# Fitting an antibody Fv to a bacterial YopX domain

How does an antibody grip a surface where oily rings lie beside groups that need hydrogen bonds? That is the problem posed by this site on a bacterial YopX protein domain-containing protein. Its strands and loops mix phenylalanines with asparagines and charged side chains, and covering the rings risks cutting their polar neighbours off from water.

The target sequence: MNTIQYIKDWISNKESFSFFLPDGPQGRPFDKQYLIDGVIENQNGVTIKMSGGIEFEFEGEVQYRDEFCNLIVNGFSVLRYKVNGVVNSEYLEGEFCLNGF

The starting Fv: VH: DVQLQESGPSLVKPSQTLSLTCSVTGDTGLVKSLSWIRKFPGNRLEYMGFVRLNGDTEYNPSLKSRISITRDTSKNQYYLDLNSVTTEDTATYYCANIRLEYWGQGTLVTVSA VL: DIVLTQSPATLSVTPGNSVSLSCRASQSVSFDLHWYQQKSHESPRLLIKYISYRHSGIPSRFSGSGSGTDFTLSINSVETEDFGMYFCQQAYKFPPTFGGGTKLEIK

A model of the two together, with the target as the first chain:
């Protein structure tokens, strides 16, 4: 199963989402929940688009697993956290966690 | 604003099936996936399992041969069945959303001959 | 299952003093560590989610800290309504598990 289909399947039965960047929760309101507007394929990886102008761009061949309400993504060569089109932070290693219920 | 309420018998005999209903009222869009939790005498809490809106379930392995969690989306009701109960199943039973943010009031179920 | 060990089992405190409650996990739970209060005859109440984030409506005297396997709930200037049971809970791996609780009681 390719990465996009795996992520779409994991999202399909969930109501709302929050996230953790590799260095933990990055300045977001804790009570904020997001919708996922889309999961798209880029030339070099995958992008998860969330509500509120939030995007996560992954480059490289990512590895993923799920645990209960968590989709955990690692193995990326770059993860870009974008807000309203502007790169807020970049990560070259670690784990990204999408928490969905 | 959402409310969860457990209902069902307060006394069940050993070997019978314990059946409880969780009714969700108010802003029901806040609770689509639902968990059951129980608290034993002595303050030990045990997560029993959940059902998602699409009917997917996952059960605590300690209960998996005896437990069934189901739902009726048209009624905003969720159901717990626990088969073959013993006195060790005496507990206060709670329903809660899957994030464990909204909890019912709890209902004490005593398993006694 | 991930075991959460809470200490102390009972904490006696005079209102106005501050306390810290410990929760230790048998393995890392990442950020998925949450704290609940349960008073007599009430349902559990979510206090702190994801280690350190107060749930909506929770007074600022409650705070959480820790990482990995060691976590602390702190209550600054305990008030009389704070007496009751406190539980930590992990949601990192299924099944979610709860600690054995700490009873906070008046000294």
């Amino acid at each position: 199963m390719n990465t996009i289909q795996y992520i779409k399947d994991w999202i399909s039965n969930k109501e709302s989402f929050s996230f953790f960047l590799p260095d933990g929760p990055q300045g977001r309101p804790f009570d904020k929940q997001y919708l996922i507007d889309g999961v798209i394929e880029n030339q070099n990886g995958v992008t998860i688009k969330m509500s509120g102008g939030i995007e996560f761009e992954f480059e490289g061949e990512v590895q993923y697993r799920d645990e209960f309400c968590n989709l955990i993504v690692n193995g990326f060569s770059v993860l870009r956290y974008k807000v309203n089109g502007v790169v807020n932070s970049e990560y070259l290693e670690g784990e990204f966690c999408l928490n969905g219920f | 604003d959402v409310q969860l309420q457990e209902s069902g018998p307060s006394l069940v005999k050993p070997s019978q099936t314990l059946s409880l209903t969780c009714s969700v009222t108010g802003d029901t869009g806040l609770v689509k996936s639902l968990s059951w939790i129980r608290k034993f005498p002595g303050n030990r809490l045990e997560y029993m399992g959940f059902v998602r809106l699409n009917g997917d379930t996952e059960y605590n392995p300690s209960l998996k041969s005896r437990i069934s969690i189901t739902r009726d989306t048209s009624k905003n009701q969720y159901y717990l069945d626990l088969n073959s109960v013993t006195t060790e199943d005496t507990a206060t039973y709670y329903c809660a959303n899957i994030r464990l943010e909204y909890w019912g009031q709890g209902t004490l179920v005593t398993v006694s001959a | 299952d991930i075991v959460l060990t809470q200490s102390p089992a009972t904490l006696s405190v005079t209102p106005g003093n501050s306390v810290s409650l410990s929760c230790r996990a048998s393995q890392s739970v990442s950020f998925d560590l949450h704290w609940y209060q349960q008073k007599s005859h009430e349902s559990p109440r979510l206090l702190i989610k994801y280690i350190s984030y107060r749930h909506s409506g929770i007074p600022s005297r409650f705070s959480g800290s820790g990482s990995g396997t060691d976590f602390t709930l702190s209550i600054n200037s305990v008030e009389t309504e704070d007496f009751g049971m406190y539980f930590c809970q992990q949601a990192y791996k299924f099944p979610p598990t709860f600690g054995g609780g700490t009873k906070l009681e008046i000294k």

Residues are numbered sequentially along each chain, with no antibody numbering scheme. All the structures and outcomes here come from computation, and none has been checked at the bench. Each round makes a substitution in the incumbent, the best design so far, and compares the two.

## CDR-H2 and CDR-H3

What happens with VH D56->G, which removes an aspartate that hydrogen-bonds to target N13? The design ranks far lower, and the complex can no longer be modelled with confidence. The lost bond may be an important anchor, though glycine could also loosen CDR-H2 by giving its backbone more freedom.

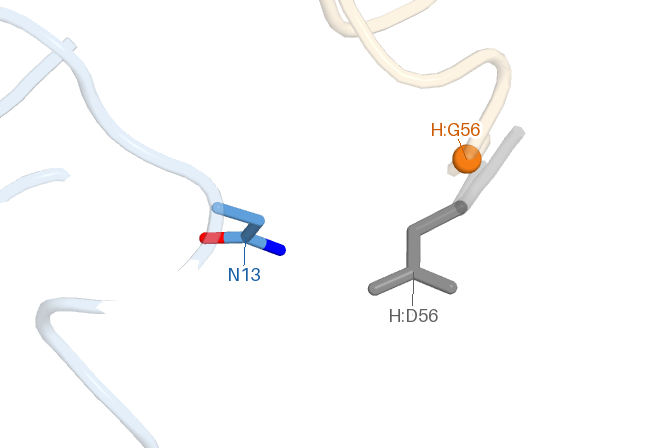
VH D56->G near target N13, with the old side chain in gray, the new one in orange and target residues in blue. In every panel, a dashed line is a polar contact in that particular model; the text goes by what most predictions agree on, which may be fewer bonds.

How about VH I98->V, which takes one carbon from a CDR-H3 side chain resting against target F101? Predicted binding is weaker. No reliable binding geometry emerges, so we can only infer that isoleucine's extra reach helps fill the space beside the ring.

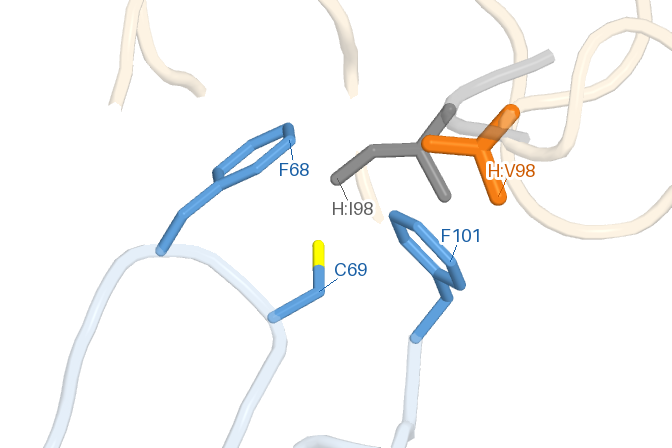
VH I98->V with target F68, C69 and F101.

## CDR-L1 and CDR-L2

The tyrosine at VL 53 lies against target P25 and F30. What does VL Y53->Q do? The ranking is essentially unchanged, and the incumbent stays. Glutamine only grazes the target from R28 to D31, which suggests that the tyrosine's packing adds little in this design.

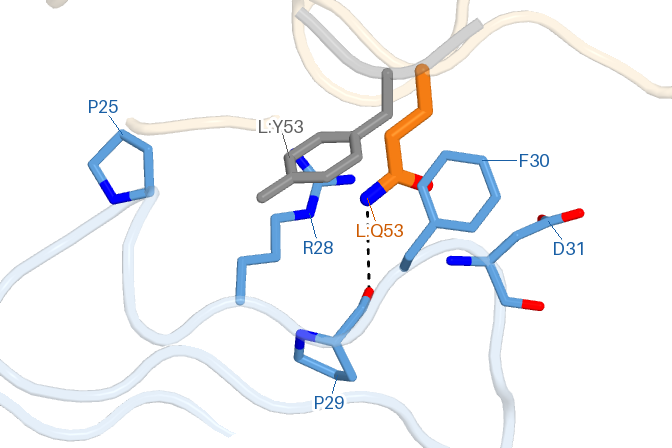
VL Y53->Q with target P25, R28, P29, F30 and D31.

And VL F31->L, where the CDR-L1 phenylalanine sits against target F20, G24 and P25? This variant ranks lower, with no dependable placement on the target. Leucine is hydrophobic too, but a broad, flat ring probably covers this aromatic and proline surface better than a branched chain can.

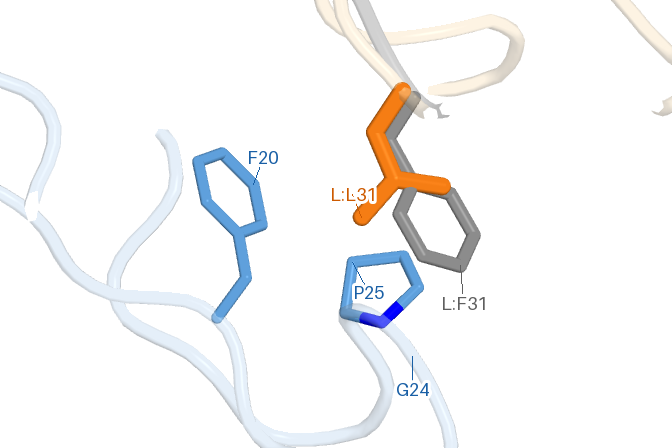
VL F31->L with target F20, G24 and P25.

Where does VL Y53->I leave us, with an aliphatic group replacing the ring on target P25 and F30? It leaves us about level with the incumbent, which stays. Isoleucine keeps the contact with target F30. Since aromatic, polar and aliphatic residues fare alike, the position appears permissive.

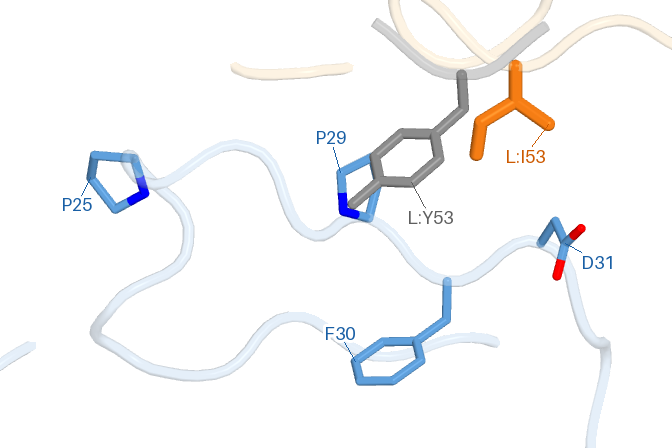
VL Y53->I with target P25, P29, F30 and D31.

## CDR-H2 and the target's N13 loop

VH R52 leans on target N13, with its positive charge close to that of target K14. What follows from VH R52->G? The variant is predicted to bind much more weakly, and its position on the target becomes uncertain. Any relief from repulsion is apparently outweighed by the loss of the arginine's packing, or by a floppier loop.

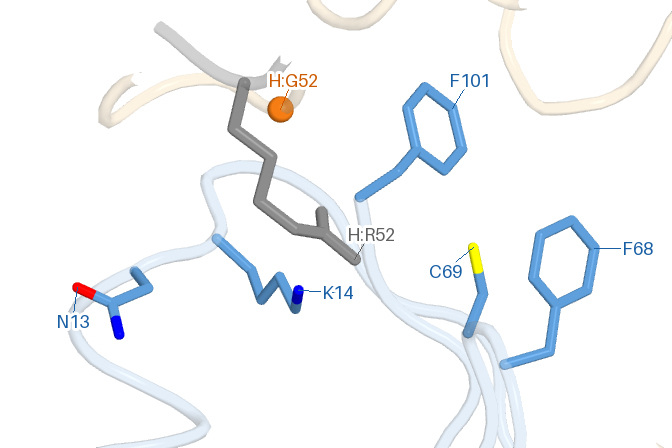
VH R52->G with target N13, K14, F68, C69 and F101.

Next door, VH L53 has no lasting contact with the target. How does VH L53->F fare? It ranks higher and becomes the incumbent. The phenylalanine lies against target N13, K14 and E15. Even polar residues offer backbone and methylene groups to pack against, and the larger ring seems to reach surface that leucine misses.

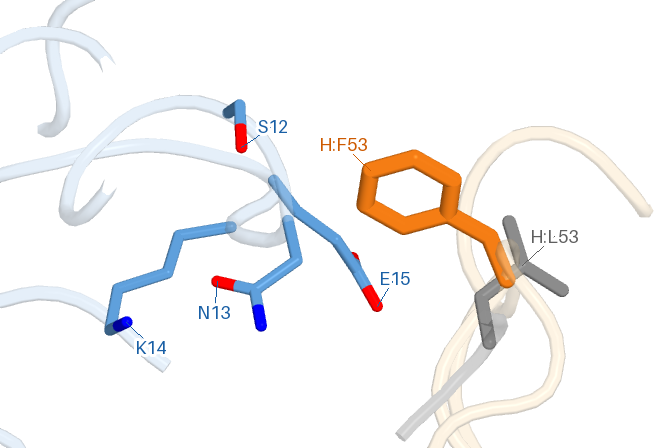
VH L53->F with target S12, N13, K14 and E15.

## CDR-L3

With VH F53 in place, what comes of VL K93->N, replacing a lysine that runs alongside target E67? The ranking drops. Asparagine leaves target E67 and merely brushes F68. Lysine's length probably supplies the packing, and its charge may suit the acidic neighbour, although no salt bridge is modelled.

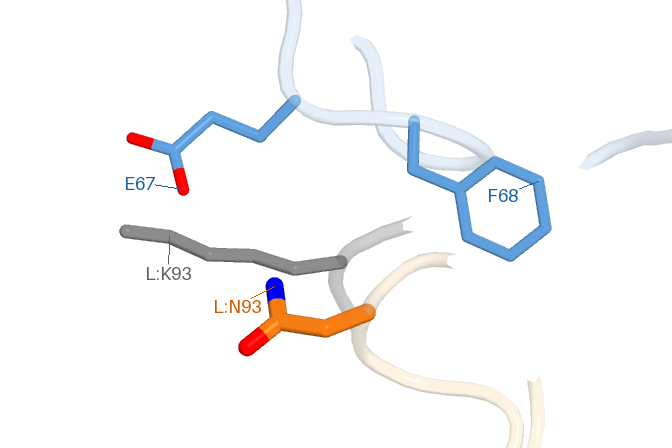
VL K93->N with target E67 and F68.

In the incumbent, VL A91 touches target F101. What should we expect from VL A91->D, which puts a carboxylate there? The design is predicted to bind more tightly, and the substitution is kept. Aspartate contacts both target F68 and F101. Elsewhere, VL Y50 gains contact with target F30, while VL K49 loses its salt bridge to target D31.

Better filling of the space or a small shift of the whole interface could be responsible. The contacts do not explain why a charge is acceptable beside these rings.

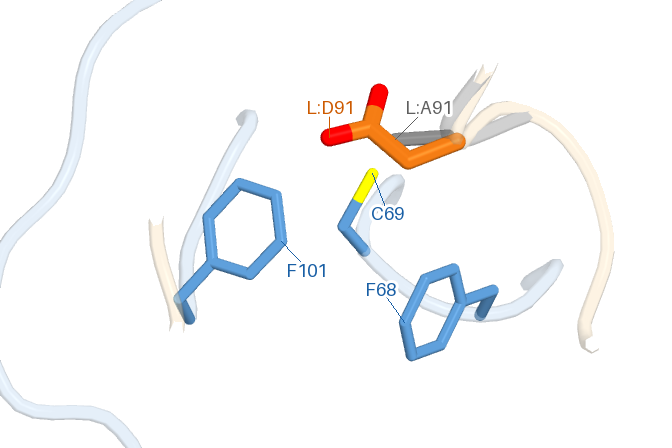
VL A91->D with target F68, C69 and F101.

## CDR-H1 and CDR-H2

The incumbent now carries VH F53 and VL D91. What is the effect of VH L30->K, at a leucine that makes no consistent target contact? The ranking hardly moves, and leucine stays. Lysine finds no steady partner either, so the position probably lies outside the working interface.

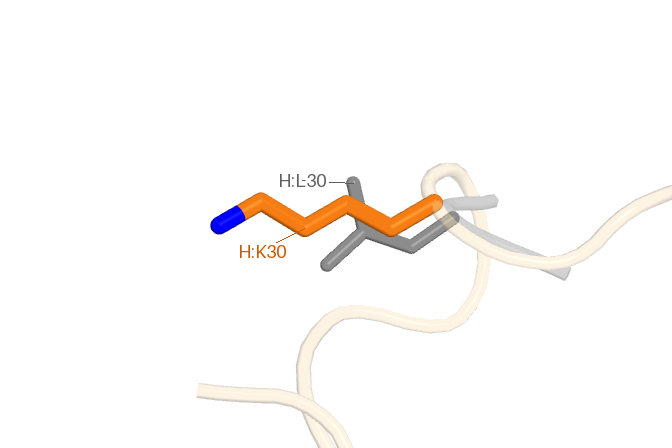
VH L30->K, with no target residue near enough to be drawn.

What about VH F53->Y, which adds a hydroxyl to the ring covering target N13, K14 and E15? This design ranks below the incumbent. Tyrosine, like the original leucine, fails to hold a contact. Perhaps the hydroxyl lacks room or prefers water, drawing the ring away. Of the three residues, only phenylalanine appears to combine the reach and the plain nonpolar tip that fit here.

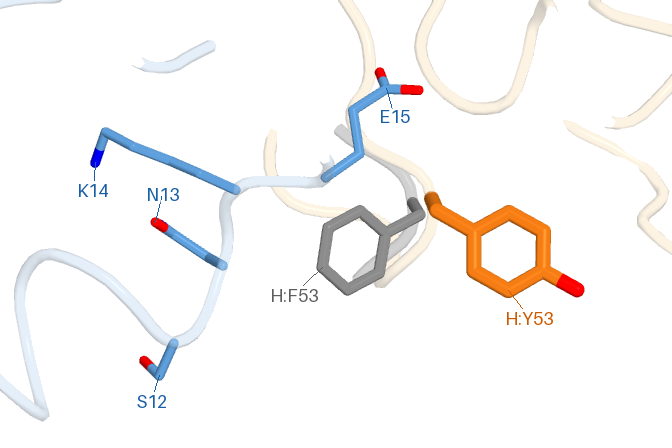
VH F53->Y with target S12, N13, K14 and E15.

By now VH R52 hydrogen-bonds to the backbone of target N13 and rests against N13 and K14, still near the lysine's like charge. How does VH R52->Y compare? Binding is predicted to weaken. Tyrosine retains the packing on target N13 but loses the backbone bond and the K14 contact. Both glycine and tyrosine remove the charge and both rank lower, so arginine's reach and hydrogen bonding seem worth the repulsion.

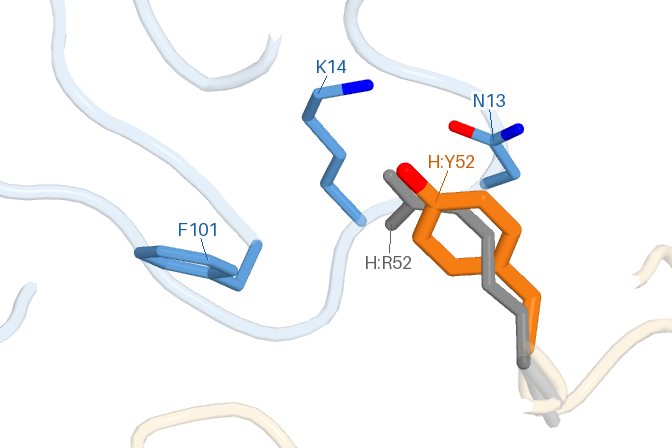
VH R52->Y with target N13, K14 and F101.

## The VL face around target F30 and N99

VL K49, a framework residue, now only skims target F30. What does VL K49->L bring? It ranks higher and takes over as the incumbent. Leucine settles against target F30, and VL F31 gains a contact with target C97. With the salt bridge already gone, the lysine's charge probably contributes little, and a nonpolar side chain makes a better neighbour for the ring.

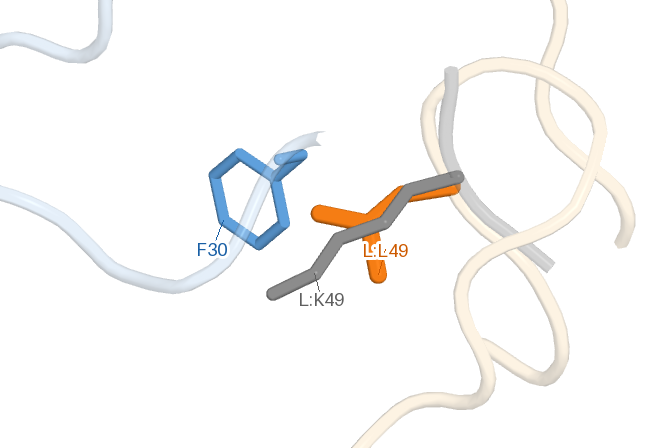
VL K49->L with target F30.

Beside the new leucine, VL Y50 contacts target F20, F30 and N99, and hydrogen-bonds to N99. What happens under VL Y50->S, which keeps a hydroxyl and drops the ring? The design falls far down the ranking. Serine makes only a glancing contact with target R28. VL F31 loses target C97, and VL Y53 trades its contacts with target D31 for a hydrogen bond to the P25 backbone. The ring likely does two jobs, filling the space between target phenylalanines and holding its hydroxyl out to N99.

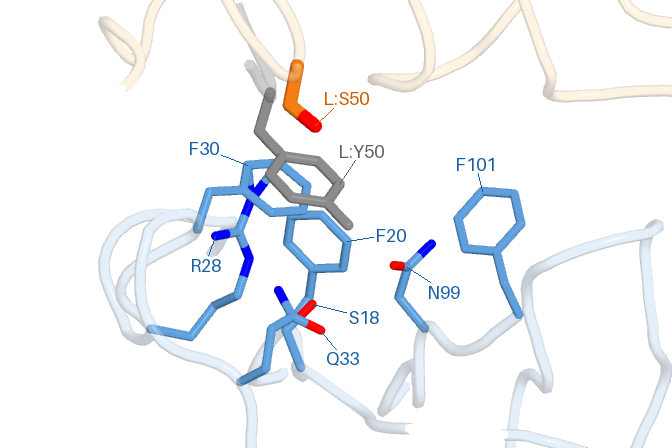
VL Y50->S with target F20, R28, F30, N99 and F101.

VL D32 hydrogen-bonds to target N70 and N99. What is the result of VL D32->Q, a longer, neutral side chain that is still polar? Much weaker binding is predicted. Glutamine sits loosely near target F20, N70 and N99, forming neither bond. VL Y53 shifts from target D31 toward P25, and even VH R52 loses its bond to the target N13 backbone. A short carboxylate seems to match the two amides closely, and disturbing that fit may displace the whole Fv.

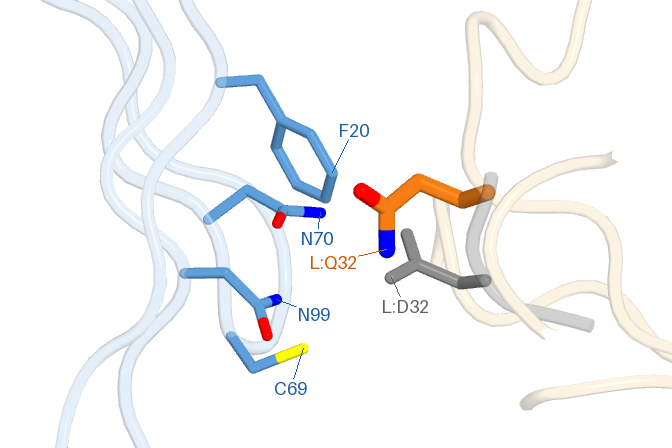
VL D32->Q with target F20, C69, N70 and N99.

## CDR-H1 at target E15

VH S33 hydrogen-bonds to target E15 through both its backbone and its side chain. Where does VH S33->T land, with one added methyl group? It ranks lower. The bonds to target E15 survive, but VH F53 loses contact with target K14 and VH D56 loses its bond to N13. The methyl may nudge neighbouring CDR-H2, so a substitution can preserve its own contacts and still cost others.

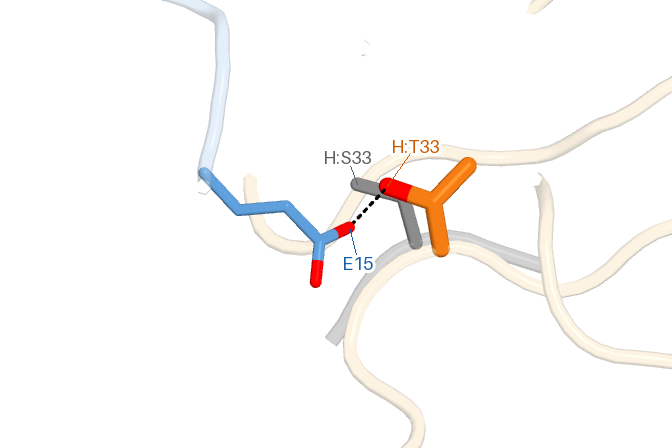
VH S33->T with target E15.

## The assembled interface

The best design carries VH L53->F + VL A91->D + VL K49->L. It ranks far above the starting Fv, and its interface is modelled with confidence.

Its sequence: VH: DVQLQESGPSLVKPSQTLSLTCSVTGDTGLVKSLSWIRKFPGNRLEYMGFVRFNGDTEYNPSLKSRISITRDTSKNQYYLDLNSVTTEDTATYYCANIRLEYWGQGTLVTVSA VL: DIVLTQSPATLSVTPGNSVSLSCRASQSVSFDLHWYQQKSHESPRLLILYISYRHSGIPSRFSGSGSGTDFTLSINSVETEDFGMYFCQQDYKFPPTFGGGTKLEIK

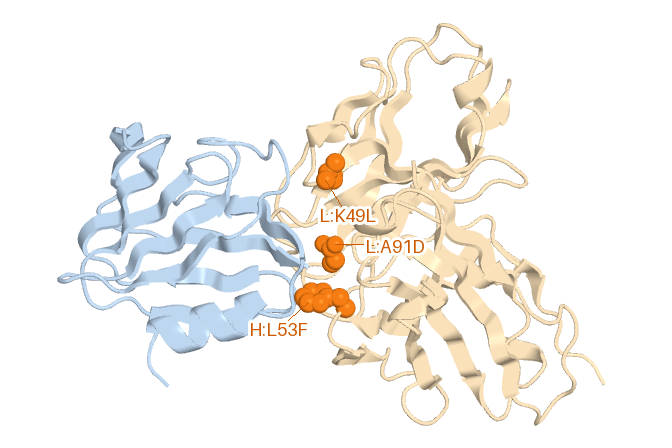
The whole final complex, with the target in pale blue, the binder in pale orange and side chains that differ from the start as orange spheres.

So what does this target want? Along its N13 to E15 stretch, the predictions favor a small serine at VH 33, a long hydrogen-bonding arginine at VH 52, phenylalanine at VH 53 and aspartate at VH 56. Around target F68 and F101, they favor isoleucine at VH 98 and aspartate over alanine at VL 91, with lysine at VL 93 reaching target E67. VH R99, VH F50, VL F94 and VL P96 also contact these rings, but their importance is untested.

Across target F20, P25 and F30, the predictions favor rings at VL 31 and VL 50, plus leucine at VL 49 in a design that already has VL D91. Target N70 and N99 are best served by the short aspartate at VL 32. VL 53 and VH 30 tolerate the alternatives tried, without gain.

The predictions argue against glycine at VH 52 or 56, against trimming side chains that cover the target's rings, and against lengthening VL D32. They also caution against assuming that similar residues are interchangeable, since an extra methyl at VH 33 or an extra hydroxyl at VH 53 is enough to lower the ranking.